The starting design was a 112-residue nanobody modelled against a bacterial peroxiredoxin. Residues are numbered sequentially along each chain, not by an antibody scheme.

Target sequence: MILGILVNSDKHLDDIVGLVKAAKDAGHGVKMFAMDDGTLLMEEICKQVGDGAEVAYCNHSAEPRGVKDVEGATSGSQYQNAVMVHDSDKVVVF

Starting nanobody: EVQLVESGGGLVQAGGSLRLSCVASGITLDNNPMAWYRQPPGNERDWVATILDDLARAADSVKGRFTVSRDNAKNTLYLQMNSLEPEDTATYYCWDNQSQIWGQGTLVTVSS

Here is the predicted structure of the unmutated complex.
């Protein structure tokens, strides 16, 4: 199973990381896309989840928030969001 | 109207067990991330555990001692707390991601 996670808010770091780790322990794939204030979490999410998720973020949201060059994540656009949704068996929003 | 009502808190000796309940109304639990948080006296609210359907994870500080679960027929989220320590003393809150609503909290006091 592939779990998609859309991250729109900067308020749910622990929940998001916990869910990614639960999915990895169950043998599921995780794809993540961050936009809006969710981009503020990208460095910490990538640090805590490592290779447990394929992570992308909206550059348009990230740039004004000072988020750039996040190791382990792809800087992208709504195209990456659409790919994540298409590829995922379930999508949740934070 | 969405409501979350926690119960099951109380005074317990170290090493004891409690089961907390969070009864939800106005929402369903399917495909909906929900969580337990706790606020120790004089401290900030800390994440305890998250559940989405059959996926569940507890914070490292309580891993192996606390288990989150759900009963969709009763629209209820549970937190089973075993091997309680005085450091677990806190008000425990249920949180619903979809509605962005907290419950009122239930106080757990663990004495040595």

The nanobody lay across a helix and an adjacent strand of the target. Its Tyr37, Trp47 and Thr50 hydrogen-bonded to target Asp15 on the helix, while its Leu55 and Arg57 rested further along. Binder Pro33 and Leu52 covered a hydrophobic patch formed by target Leu3, Leu19, Val92 and Phe94. Binder Asp53 paired with target Lys90, and in CDR3, Trp95 met target His12 and Asn97 bonded to the backbone of target Val93. All structures and effects described here were computed, and none was confirmed by experiment.

## Pro33→Leu

Pro33→Leu raised predicted binding relative to the starting design. Proline in CDR1 had rested on target Val92 and Phe94; leucine kept both and also reached target Leu19, probably filling the hydrophobic patch more completely. Binder Tyr37 also gained a hydrogen bond to target His12. This mutant became the current lead.

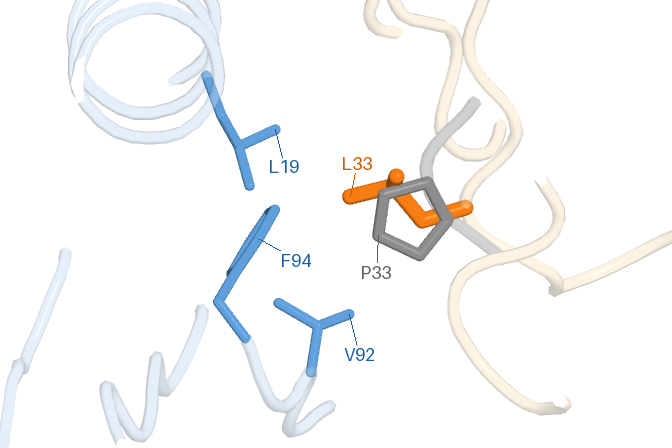
Pro33→Leu beside target Leu19, Val92 and Phe94, with the old side chain gray, the new one orange and target residues blue. The close-ups each come from a single predicted structure, whose polar contacts are dashed; the description keeps to bonds found in a majority of the models.

## Asn31→Gln

Predicted affinity after Asn31→Gln stayed at the level of the current lead. Both amides only grazed target Lys90, so the extra length apparently offered nothing, and asparagine was retained.

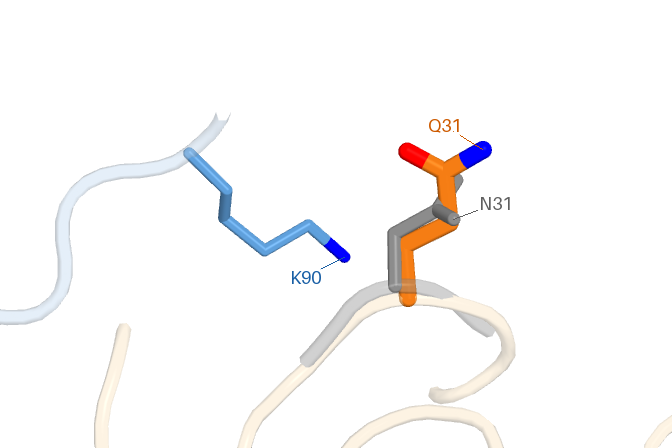
Asn31→Gln near target Lys90.

## Arg57→Lys

The Arg57→Lys mutant was predicted to bind much like the current lead and was not adopted. Arginine in CDR2 had lain against target Gly18 and Lys21, forming a salt bridge with target Asp25 but sitting near the like charge of Lys21. Lysine touched only Gly18 and Ala22, so the lost attraction and repulsion may have cancelled.

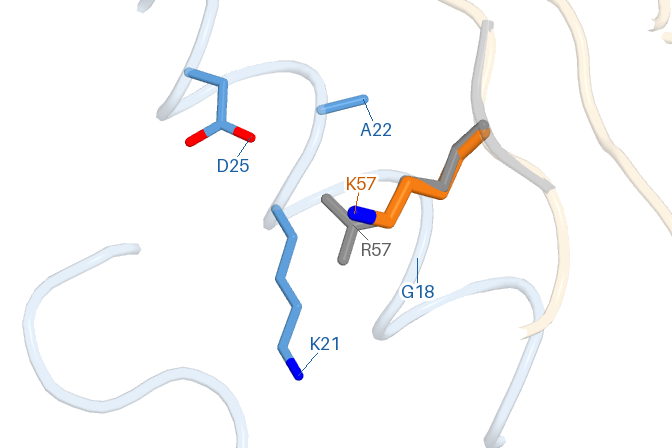
Arg57→Lys with target Gly18, Lys21, Ala22 and Asp25.

## Leu55→Phe

Leu55→Phe gave a weaker predicted binder than the current lead. Leucine had contacted target Ala22, Ala23 and His28, and the ring added Met1 and Ala26. The wider contact does not explain the loss, although the end of the helix may accommodate a rigid ring poorly.

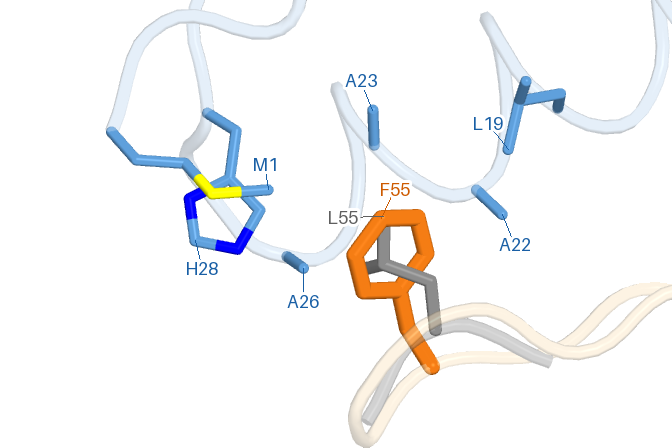
Leu55→Phe among target Met1, Ala22, Ala23, Ala26 and His28.

## Asn97→Tyr

With Asn97→Tyr, predicted binding fell far below that of the current lead. Asparagine had hydrogen-bonded to the backbone of target Val93, whereas the mutant could not be placed reliably on the target. A bulky ring probably could not reproduce that close polar contact.

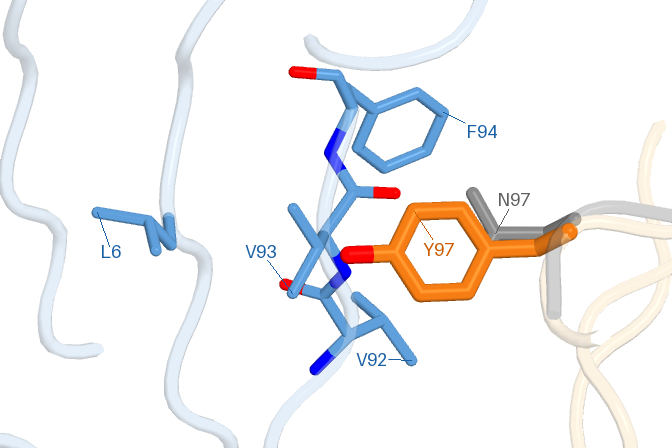
Asn97→Tyr, laid onto the lead's pose, near target Val92, Val93 and Phe94.

## Asn97→Pro

Modelled affinity also dropped sharply after Asn97→Pro. Proline merely brushed target Val93, and the hydrogen bond was gone. It has no hydrogen-bond donor and may also have constrained CDR3.

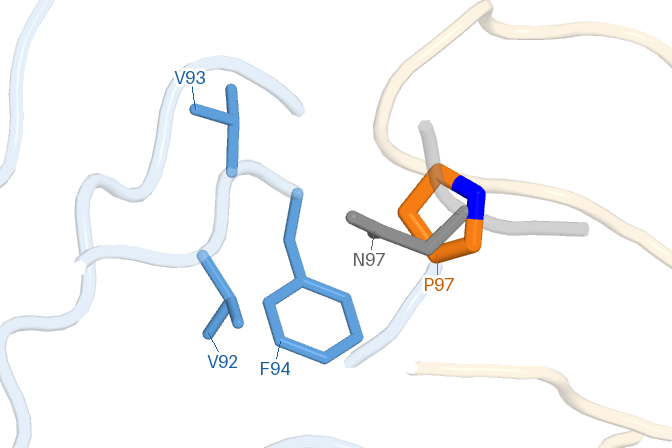
Asn97→Pro beside target Val92, Val93 and Phe94.

## Leu33→Arg

The Leu33→Arg mutant was expected to bind far more loosely than the current lead. Leucine had nestled against target Leu19, Val92 and Phe94, but arginine yielded no trustworthy complex. Burying a charge among these nonpolar side chains was probably costly.

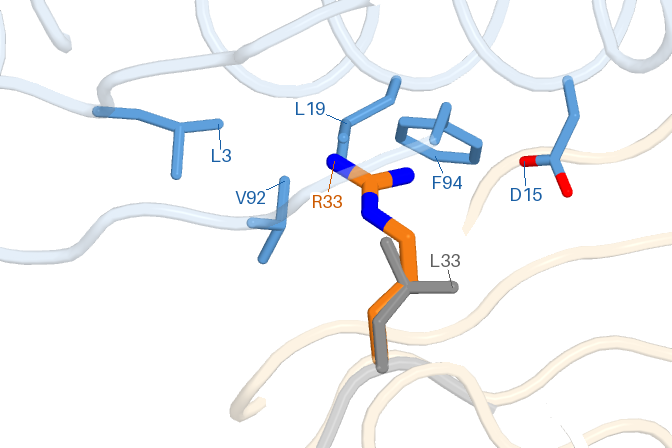
Leu33→Arg, laid onto the lead's pose, with target Leu19, Val92 and Phe94.

## Leu52→Tyr

As a variant of the current lead, Leu52→Tyr was a much weaker predicted binder. Leucine in CDR2 had touched target Leu3, Leu19 and Lys90; tyrosine exchanged Leu19 for Val92. Its size and polar hydroxyl may both have suited this largely hydrophobic site poorly.

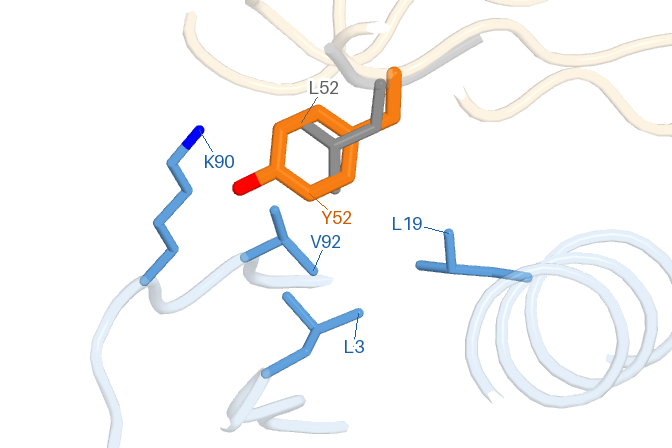
Leu52→Tyr among target Leu3, Leu19, Lys90 and Val92.

## Asn97→Leu

Asn97→Leu brought predicted binding steeply down, and the mutant had no dependable placement. Leucine resembles asparagine in shape but lacks its amide, suggesting that the bond to the backbone of target Val93 mattered more than filling the space.

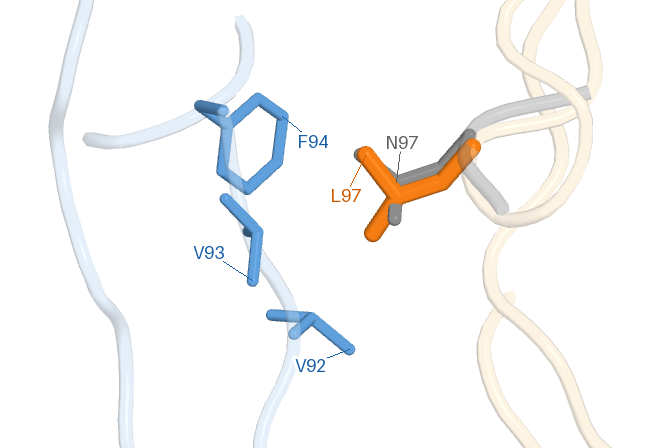
Asn97→Leu, laid onto the lead's pose, near target Val92, Val93 and Phe94.

## Thr50→Gly

Computed affinity decreased after Thr50→Gly. Threonine had hydrogen-bonded to target Asp15, whereas glycine made no lasting contact, and binder Tyr37 also stopped packing against that aspartate. The hydroxyl seemed a useful member of the donor cluster around the carboxylate.

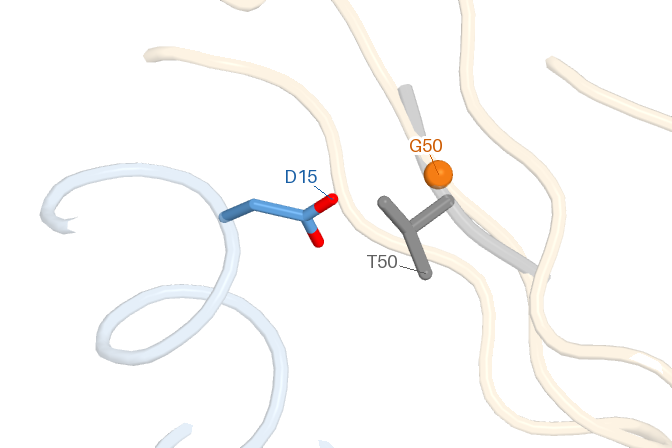
Thr50→Gly beside target Asp15.

## Leu29→Ile

The Leu29→Ile mutant was predicted to bind about as well as the current lead. Neither side chain engaged the target consistently from this CDR1 position, and leucine stayed.

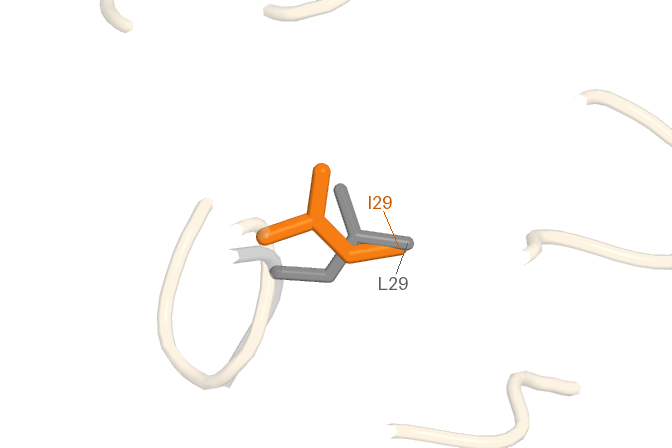
Leu29→Ile, with no target residue close enough to be drawn.

## Ala56→Leu

Ala56→Leu produced a weaker predicted binder than the current lead. Both CDR2 side chains made only glancing contact with target Ala22, so the contacts left the decline unexplained.

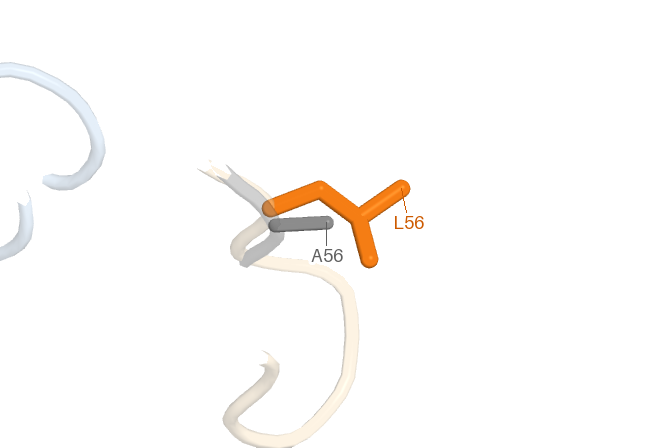
Ala56→Leu, with no target residue near enough to be shown.

## Arg57→Leu

Arg57→Leu lifted predicted binding above that of the current lead. It gave up the salt bridge to target Asp25 and the proximity to Lys21, and settled on target Gly18, Leu19 and Ala22. Lysine had shed the same charged contacts without benefit, so the gain probably came from a nonpolar side chain covering this helix face. Binder Leu52 lost touch with target Leu19 and Lys90, while binder Asn97 reached target Val92 and binder Trp102 reached target His12. This mutant, which also carried Leu33, became the current lead.

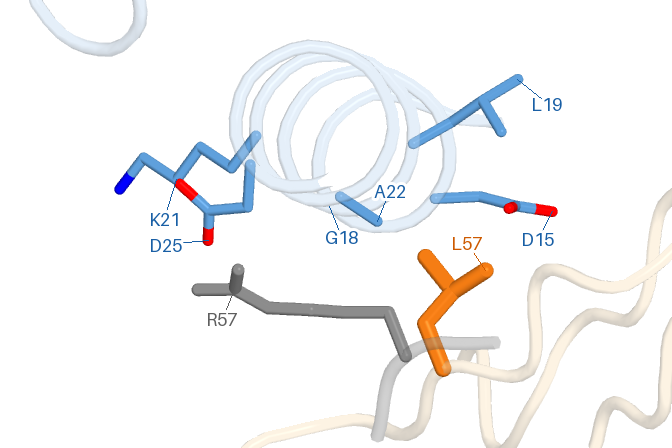
Arg57→Leu with target Gly18, Leu19, Lys21, Ala22 and Asp25.

## Leu52→Phe

Measured against the current lead in the model, affinity decreased after Leu52→Phe. Leucine had contacted target Leu3 and Val92, and phenylalanine kept both while adding Lys90. Together with the tyrosine result, this suggested that the site disfavored aromatic bulk even without a hydroxyl.

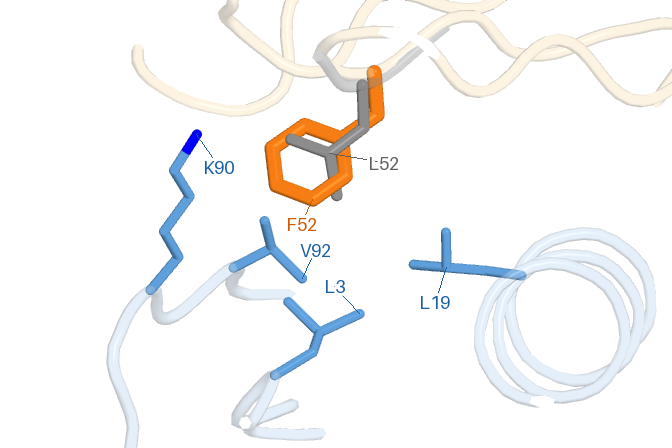
Leu52→Phe among target Leu3, Leu19, Lys90 and Val92.

## Leu55→Ile

The Leu55→Ile mutant was predicted to hold the target more loosely. Leucine had rested on target Ala23, but isoleucine only skimmed Ala22, Ala26 and His28. Binder Trp47 and Thr50 also lost their hydrogen bonds to target Asp15, so the altered branching may have shifted the wider interface.

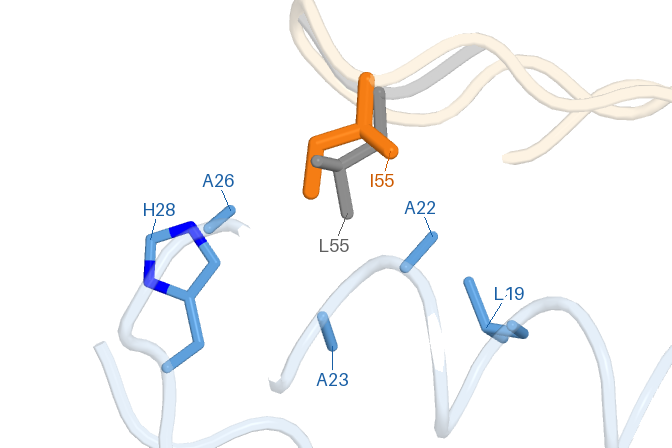
Leu55→Ile near target Ala22, Ala23, Ala26 and His28.

## Asn97→Ser

Asn97→Ser made a far weaker predicted binder than the current lead. Asparagine had lain against target Val92 and Val93 while bonding to the latter's backbone; with serine, the binding arrangement was uncertain. Polarity alone seemed insufficient, perhaps because serine was too short.

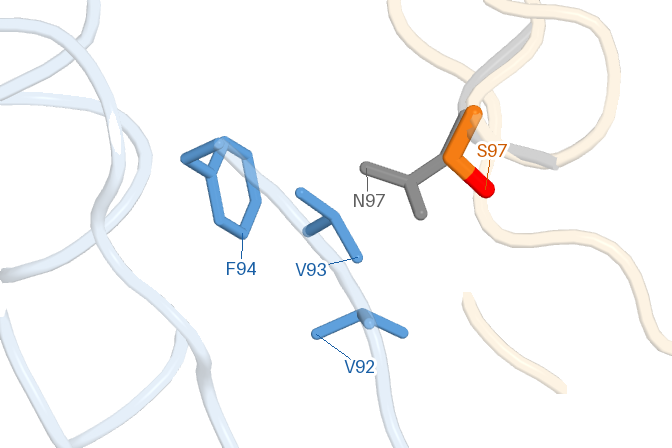
Asn97→Ser, laid onto the lead's pose, near target Val92, Val93 and Phe94.

## Leu33→Asp

Leu33→Asp sent predicted binding far down. Leucine had covered target Val92 and Phe94, and the aspartate mutant could not be modelled convincingly on the target. The patch thus appeared to reject charge of either sign.

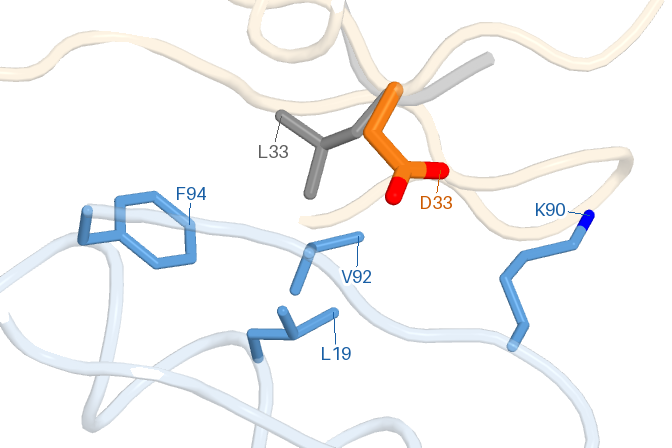
Leu33→Asp, laid onto the lead's pose, with target Leu19, Lys90, Val92 and Phe94.

## Leu33→Ala

Expected affinity declined greatly after Leu33→Ala. Alanine lost leucine's contact with target Phe94 and scarcely reached Val92. Although nonpolar, a methyl group was probably too small to fill the site.

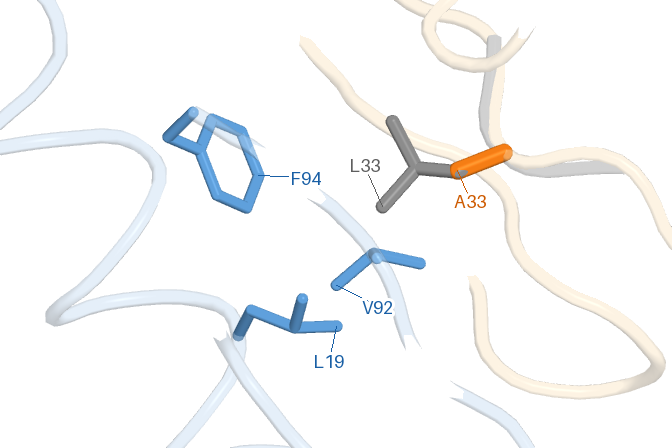
Leu33→Ala beside target Leu19, Val92 and Phe94.

## Trp95→Tyr

The Trp95→Tyr mutant was predicted to bind much more loosely than the current lead. Tryptophan had spanned target His12 and Phe94, while tyrosine held no stable contact. Binder Gln100 lost its bond to the backbone of target Val93, and binder Trp102 left His12, suggesting that the larger indole helped seat CDR3 as a whole.

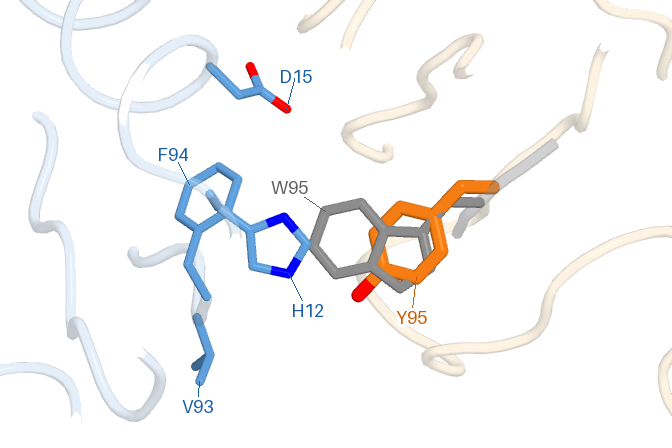
Trp95→Tyr with target His12, Asp15, Val93 and Phe94.

## What the predictions favored

The best design carried Pro33→Leu + Arg57→Leu. Its predicted binding was far better than that of the starting design, and its interface was modelled with confidence.

Final nanobody: EVQLVESGGGLVQAGGSLRLSCVASGITLDNNLMAWYRQPPGNERDWVATILDDLALAADSVKGRFTVSRDNAKNTLYLQMNSLEPEDTATYYCWDNQSQIWGQGTLVTVSS

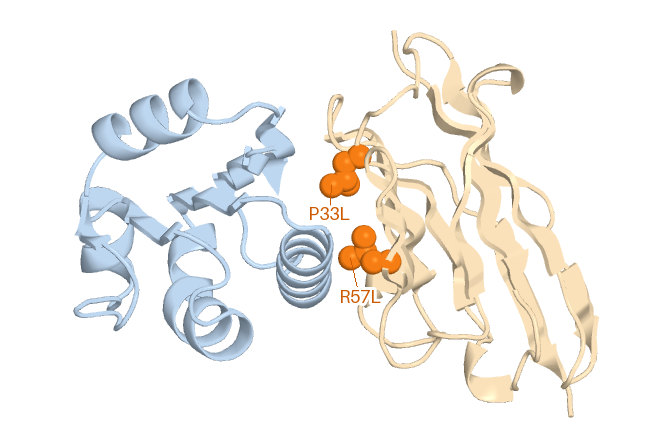
The final complex, with the target pale blue, the binder pale orange and the side chains at Leu33 and Leu57 as orange spheres.

The predictions favored medium-sized aliphatic side chains over the target's hydrophobic surface. Leucine suited binder position 33 against target Val92 and Phe94, position 52 against Leu3 and Val92, position 55 against Ala23, and position 57 against Gly18, Leu19 and Ala22. At position 57, nonpolar coverage was preferred to an arginine that formed a salt bridge.

Around this core, the models favored specific partners: binder Asn97 for the backbone of target Val93, binder Trp95 across target His12 and Phe94, and binder Thr50 for target Asp15. Binder Tyr37 and Trp47 also bonded to Asp15, and binder Asp53 paired with target Lys90, though these three were never varied.

The changes to avoid, on these predictions, were charged or small residues at binder position 33, aromatic rings at 52 and 55, isoleucine at 55, leucine at 56, glycine at 50, a smaller ring at 95, and every tested replacement of Asn97.